Shaping a nanobody against a Micromonospora sigma factor

The nanobody covers a helical surface of a Micromonospora sigma factor, where aromatic and aliphatic side chains lie among polar and charged ones. Every structure and binding outcome here comes from computation, not experiment.

Target sequence, possibly a single domain: MDGAEPAFEEFVRARWTSPVRYGYVLTGSPHDAADLAQEALARLGSAWPRVVRRDNPDAYVRTTMARLHISW

Starting nanobody: QVQLQESGGGLVQPGGSLRLSCAASGFTISMFNMGWFRQAPGKEREFVAASYSLDGTTNYADSVKGRFTISTDNAKNTVYLQMNSLNSGDTAVYYCAARGRFRRGPFTESTVRYWGQGTQVTVSS

In silico complex, binder last:
Amino acid sequence: MDGAEPAFEEFVRARWTSPVRYGYVLTGSPHDAADLAQEALARLGSAWPRVVRRDNPDAYVRTTMARLHISW
Amino acid sequence: QVQLQESGGGLVQPGGSLRLSCAASGFTISMFNMGWFRQAPGKEREFVAASYSLDGTTNYADSVKGRFTISTDNAKNTVYLQMNSLNSGDTAVYYCAARGRFRRGPFTESTVRYWGQGTQVTVSS
């Protein structure tokens, strides 16, 4: 899986502002939004090969953030 | 468990150089902003350097600019501080620090999520 980590990093660099903005909608706090996005993107990274092949990474992050927010 | 372990400190003559290392375990440094702080005896801990992983930029305290360089090796999960032209004002315990990658604003103590235990640097003639 030598290419999976570089592709994930490129996704994060290109797309990170969307989950942070969504986190702000959910939490009302810039710091909490950053932390929520951080956790969701870390989980995406662990699941990257499966999600990029069979799912939408952006949707995965949003769903993960919503679930994390409810649990926290 | 999360751990930051500094190494490379020691005794050095004025004008000399040292390279500090900070090995991270329990997390991936590419998902964090990594930085260095230092604390001299009787003083508050102060910011030294930061590496911001989203855009690869670095920032330095004015007192170390041009003399210190922060760098990272993601493959080794390690962050470094190259310290050149050392003087007595650089004597301190140096701490590795990690802050979430997506946090913005100044890299201050209050934004640090993980701290290392520190390594002593002593500059004496």

Numbering is sequential along each chain, with no antibody scheme, and all mutations are in the binder. Initially, its loops CDR1, CDR2 and CDR3 reach the target through Met31, Leu54 and residues 101 to 103, respectively. Each design modifies the incumbent, the best so far.

Q: What follows from p.Leu54Val, p.Gly100Gln, p.Arg101Tyr and p.Arg103Lys? Leu54 rests on target Trp16, and Gly100 grazes target Gln38. Arg101 has a salt bridge to target Glu9 and a backbone hydrogen bond to Gln38, while Arg103 engages target His31 and Asp35.

A: Predicted affinity falls sharply, and the starting design stays. No reliable pose emerges to show which mutation is responsible.

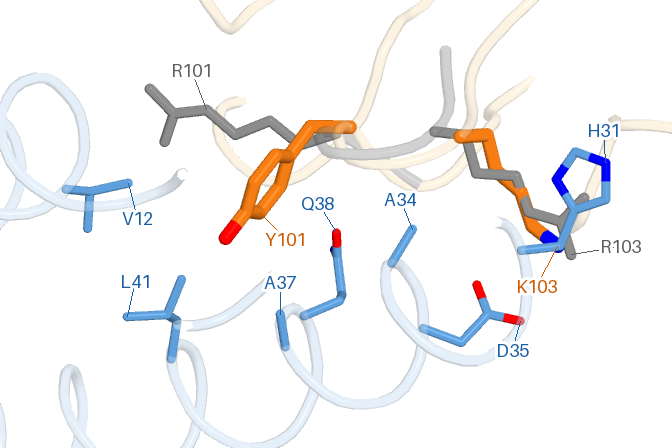
Mutations p.Arg101Tyr and p.Arg103Lys are overlaid on the earlier pose near target His31, Asp35 and Gln38, with old side chains gray, new ones orange and target residues blue. Only one of the repeated predictions is pictured each time, with dashes for its possible hydrogen bonds; the discussion ignores those that don't recur across predictions.

Q: How do p.Ser30Ile, p.Gly56Gln, p.Arg101Leu and p.Phe102Leu fare? Ser30 in CDR1 and Gly56 in CDR2 lack steady contacts. Arg101 bonds to target Glu9 and Gln38, and Phe102 lies against target Val12, Trp16, Val20, Gln38 and Leu41.

A: This design ranks better and becomes the incumbent. In a shifted pose, Ile30 meets target Phe8 and Glu9, and Gln56 meets target Arg13. Leu101 loses the salt bridge but keeps the backbone bond, while Leu102 touches target Trp16, Val20, Ala34 and Ala37. Broader packing may outweigh the lost charge pair, though no mutation is isolated.

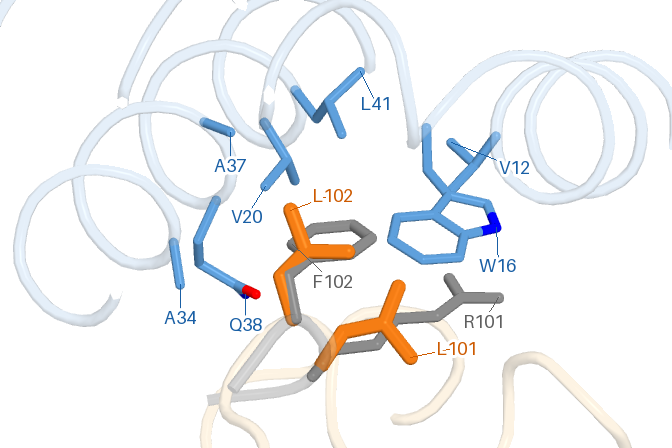
Mutations p.Phe102Leu and p.Arg101Leu appear with target Trp16, Val20 and Gln38.

Q: What do p.Ile30His and p.Met31Leu do? Ile30 contacts target Phe8 and Glu9. Met31 nestles among target Phe8, Val12, Leu41 and Ala42, with a backbone hydrogen bond to Gln38.

A: The pair comes out behind in the prediction. His30 loses target Phe8, Leu31 loses target Val12 and Leu41, and binder Ser53 loses its backbone bond to target Arg13. Branched leucine may lack methionine's flexible reach into this nonpolar patch.

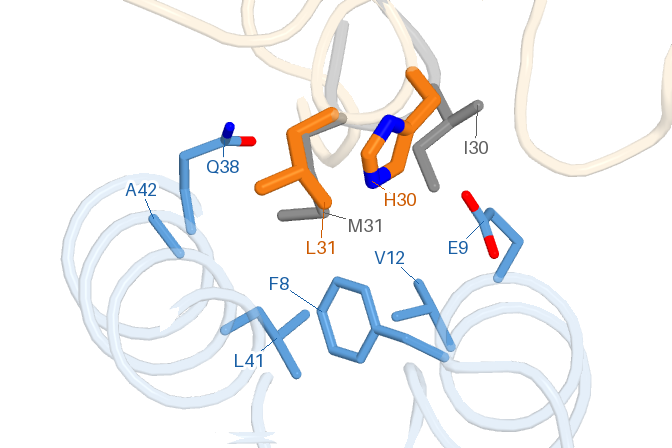
Target Phe8, Glu9 and Val12 accompany p.Met31Leu and p.Ile30His.

Q: What about p.Met31Trp with p.Arg104Lys? Met31 occupies that same patch, and Arg104 in CDR3 just brushes target Trp16.

A: They are predicted to diminish binding greatly. The nanobody's placement becomes uncertain; tryptophan may be too bulky for methionine's space.

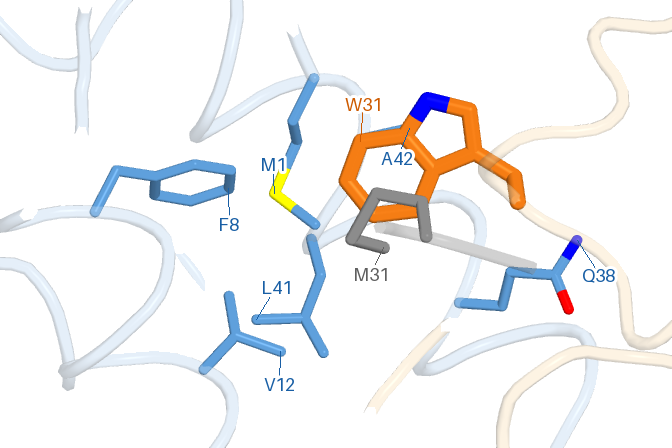
Mutation p.Met31Trp is drawn with target Phe8, Leu41 and Ala42.

Q: How does CDR3 respond to p.Gly100Asn and p.Leu102Tyr? Gly100 hardly reaches target Gln38, while Leu102 touches target Trp16, Val20, Ala34 and Ala37.

A: Predicted affinity rises, and both mutations carry forward. Asn100 and binder Met31 now pack against target Gln38. Tyr102 keeps leucine's contacts, adds target Gln38 and Leu41, hydrogen-bonds to the main chain of Trp16 and makes a backbone bond to Gln38. Binder Arg103 stops packing against target His31. The ring plausibly fills this hydrophobic site more fully, although asparagine may share the credit.

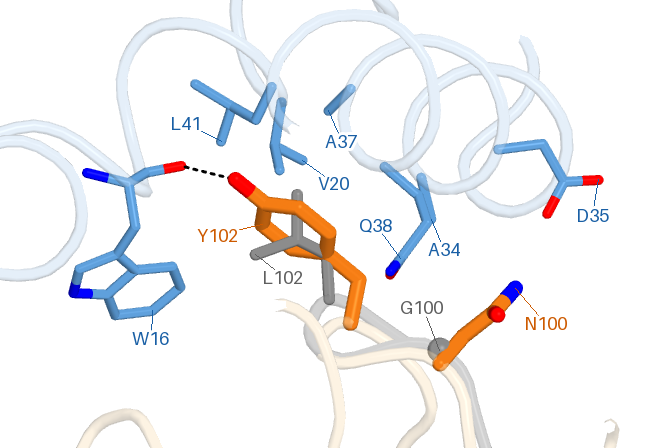
Mutations p.Leu102Tyr and p.Gly100Asn appear beside target Trp16, Gln38 and Leu41.

Q: What happens with p.Ile30Tyr and p.Asn100Tyr? Ile30 lies against target Phe8 and Glu9, and Asn100 against target Gln38.

A: The design ranks far worse and has no dependable pose. Either ring could crowd a site that suits something smaller.

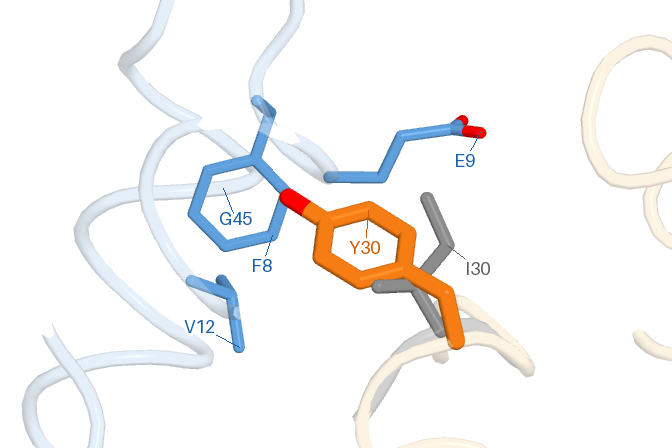
Mutation p.Ile30Tyr is overlaid on the earlier pose near target Phe8 and Glu9.

Q: Where do p.Asn100Leu and p.Tyr102Phe lead? Asn100 touches target Gln38, and Tyr102 packs against and hydrogen-bonds to target Trp16 and Gln38.

A: Predicted affinity falls. Both new residues preserve the packing, but Phe102 has neither hydrogen bond. Removing the hydroxyl would explain only the lost Trp16 bond, so leucine may also alter how the loop sits on Gln38.

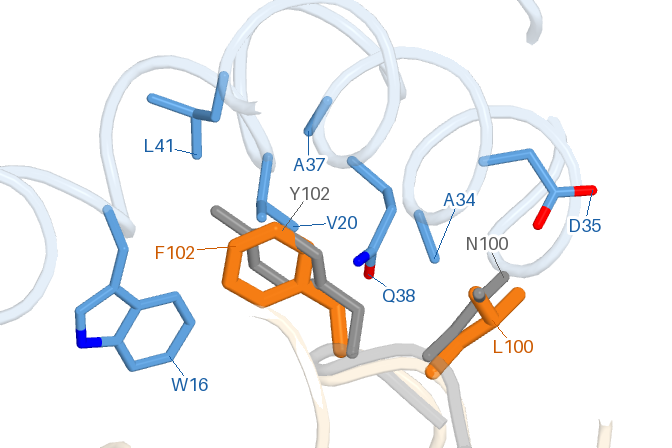
Target Trp16, Val20 and Gln38 are shown with p.Tyr102Phe and p.Asn100Leu.

Q: What comes of p.Met31Thr and p.Tyr102Val? Met31 fills the patch around target Phe8 and Val12, and Tyr102 the site around target Trp16 and Val20.

A: This design comes out behind in the prediction. Thr31 no longer packs against target Val12 or Gln38, and Val102 retains only packing with target Trp16 and Ala34. These short, branched side chains probably leave space unfilled.

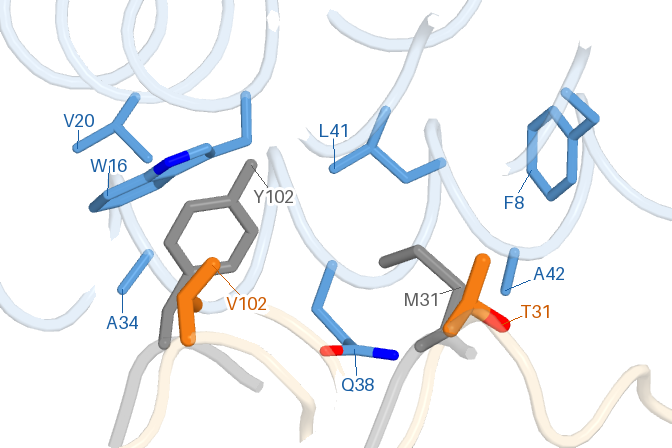
Mutations p.Tyr102Val and p.Met31Thr appear with target Phe8, Trp16 and Leu41.

Q: How do p.Ile30Tyr, p.Phe32Trp, p.Asn100Thr and p.Leu101Lys compare with the incumbent? Ile30 contacts target Phe8 and Glu9. At target Gln38, Phe32 makes glancing contact, Asn100 packs and Leu101 forms a backbone bond.

A: They rank far worse, with no trustworthy pose. Tyrosine at 30 again accompanies a large loss, suggesting crowding without proving it.

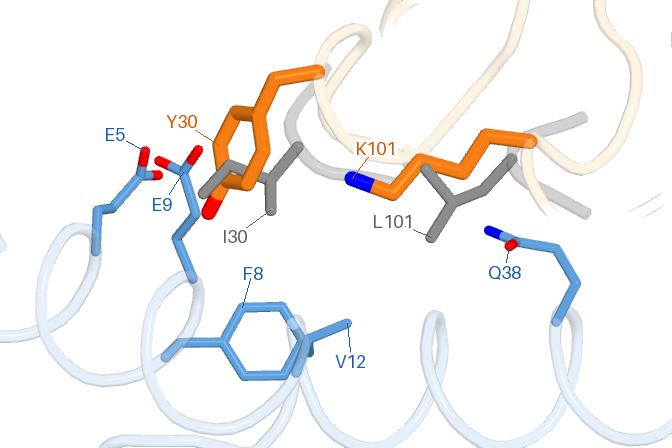
Target Phe8, Glu9 and Gln38 accompany p.Ile30Tyr and p.Leu101Lys.

Q: What is the effect of p.Ile30Arg and p.Leu101Ser? Ile30 rests on target Phe8 and Glu9, and Leu101 has its backbone bond to target Gln38.

A: Predicted affinity falls steeply. Arginine might seem a partner for Glu9, but no credible pose supports that pairing. Losing hydrophobic character at either position may be the cost.

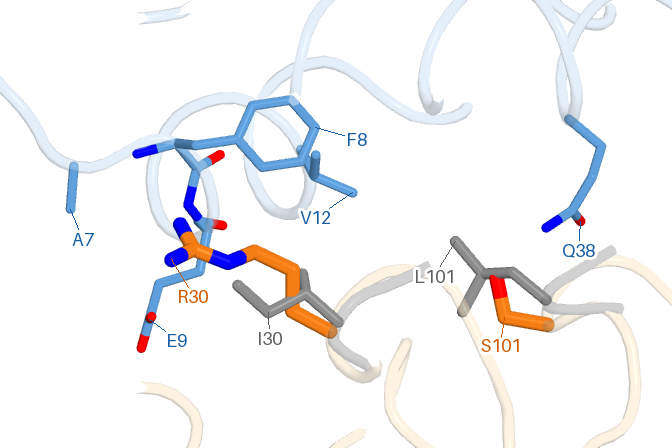
Mutations p.Ile30Arg and p.Leu101Ser are placed on the earlier pose beside target Phe8, Glu9 and Gln38.

Q: What results from p.Ile30Ser, p.Tyr52Gly, p.Ser53Gly and p.Tyr102Phe? Ile30 touches target Phe8 and Glu9, and Tyr52 has no steady partner. Ser53 makes a backbone bond to target Arg13, and Tyr102 bonds to target Trp16 and Gln38.

A: The combination comes out far behind in the prediction. Ser30, Gly52 and Gly53 lack stable contacts, Phe102 packs without hydrogen bonds, and binder Met31 loses target Val12. New hydrogen bonds from binder Asn100 to target Asp35 and binder Arg103 to target His31 apparently cannot offset the looser hold of CDR1 and CDR2.

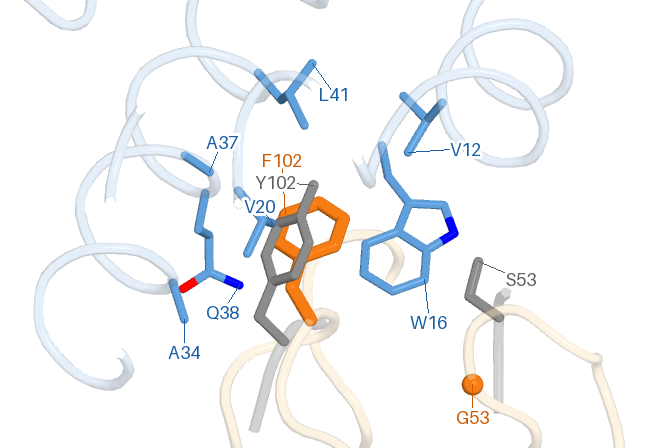
Mutations p.Tyr102Phe and p.Ser53Gly are drawn with target Val12, Trp16 and Gln38.

Q: How do p.Tyr102Ala and p.Arg113Ser fare? Tyr102 fills the site around target Trp16 and Val20, while Arg113 in CDR3 grazes target Gln38.

A: The design ranks far worse, with no reliable placement. Alanine probably leaves the hydrophobic site largely empty, although the serine may contribute.

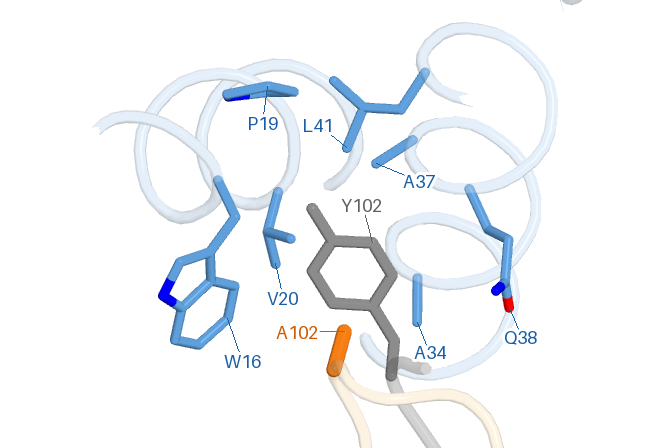
Mutation p.Tyr102Ala appears with target Trp16, Val20 and Leu41.

Q: What do p.Phe32Tyr and p.Asn100Thr bring? Phe32 skims target Gln38, and Asn100 packs against it.

A: They are predicted to diminish binding markedly. Both positions keep their contacts, but binder Tyr102 loses its backbone bond to target Gln38. A subtle loop shift is possible, though the contacts hardly explain so large a drop.

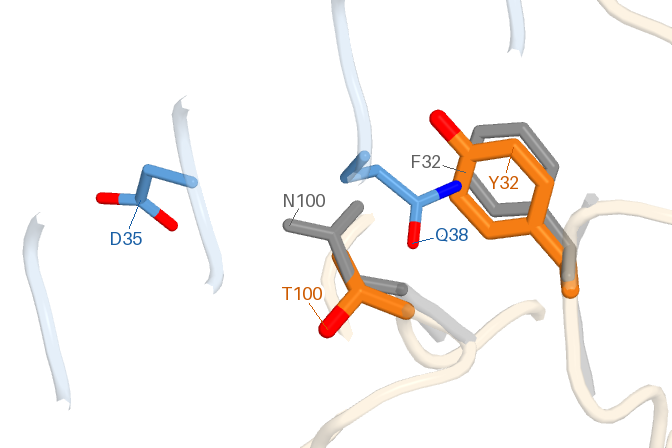
Target Asp35 and Gln38 accompany p.Asn100Thr and p.Phe32Tyr.

Q: What happens with p.Ile30Val and p.Tyr102Phe? Ile30 contacts target Phe8 and Glu9, and Tyr102 hydrogen-bonds to target Trp16 and Gln38 from its hydrophobic site.

A: The pair is predicted to boost binding and gives a new incumbent. Val30 adds target Val12. Phe102 gives up the Trp16 hydrogen bond but keeps the packing and the backbone bond to Gln38. The hydroxyl thus seems dispensable, and valine may fit more snugly, though neither mutation is tested alone.

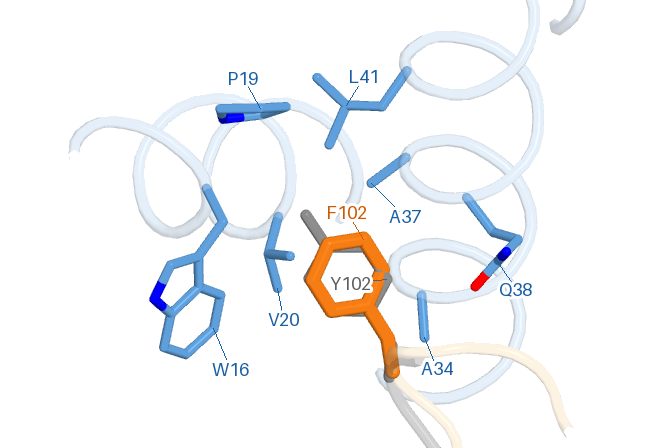
Mutation p.Tyr102Phe is shown among target Trp16, Val20 and Gln38.

Q: What about p.Val30Ser, p.Met31Gly, p.Asn100Glu and p.Leu101Arg? Val30 and Met31 cover target Phe8 and Val12, while Asn100 and Leu101 engage target Gln38.

A: Predicted affinity falls heavily, and the pose is uncertain. Stripping the hydrophobic side chains from CDR1 is one likely cause.

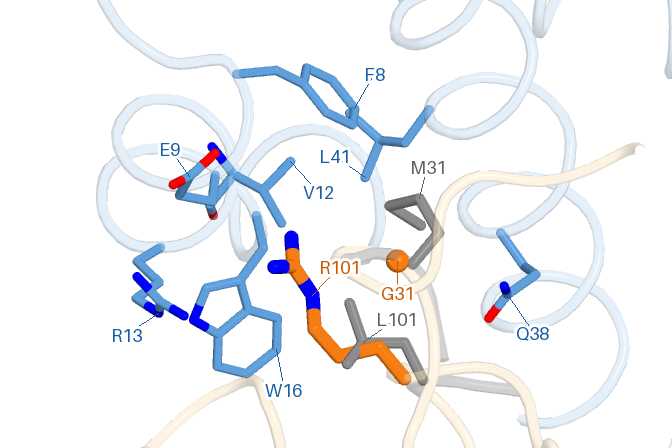
Mutations p.Met31Gly and p.Leu101Arg are overlaid on the earlier pose near target Phe8, Val12 and Gln38.

Q: Where do p.Leu54Pro, p.Asn100Thr, p.Leu101Ala and p.Phe102His lead? Leu54 and Phe102 touch target Trp16, and Asn100, Leu101 and Phe102 meet target Gln38.

A: This design comes out far behind in the prediction, without a convincing pose. Proline may distort CDR2, and polar histidine may suit the hydrophobic site poorly.

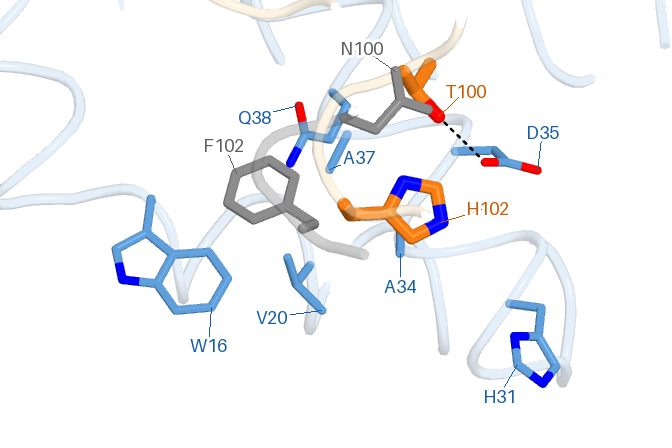
Mutations p.Phe102His and p.Asn100Thr appear with target Trp16, Asp35 and Gln38.

The best design overall ranks far better than the start and carries p.Ser30Val, p.Gly56Gln, p.Gly100Asn and p.Arg101Leu, with position 102 back at phenylalanine.

Final nanobody: QVQLQESGGGLVQPGGSLRLSCAASGFTIVMFNMGWFRQAPGKEREFVAASYSLDQTTNYADSVKGRFTISTDNAKNTVYLQMNSLNSGDTAVYYCAARNLFRRGPFTESTVRYWGQGTQVTVSS

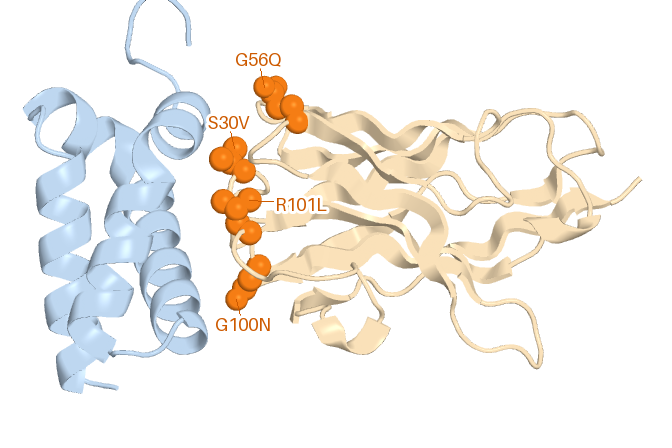
The whole final complex shows the target in pale blue and the binder in pale orange, with side chains that differ from the start as orange spheres.

Against this target, the predictions favor hydrophobic anchors supported by backbone hydrogen bonds. In CDR1, they favor compact valine or isoleucine at 30 against target Phe8, and flexible Met31 reaching target Val12, Leu41 and Ala42. In CDR3, they favor phenylalanine or tyrosine at 102 among target Trp16, Val20, Ala34, Ala37 and Leu41. Target Gln38 is the hub, packing against binder Asn100 and sharing backbone bonds with binder positions 31, 101 and 102. CDR2 adds Ser53 and Gln56 at target Arg13, and Leu54 at target Trp16. The salt bridge to target Glu9 appears optional.

Because mutations come in groups, the cautions are inferences: the predictions suggest avoiding bulky or polar residues at 30, replacements for Met31 or Asn100, and small side chains at 102.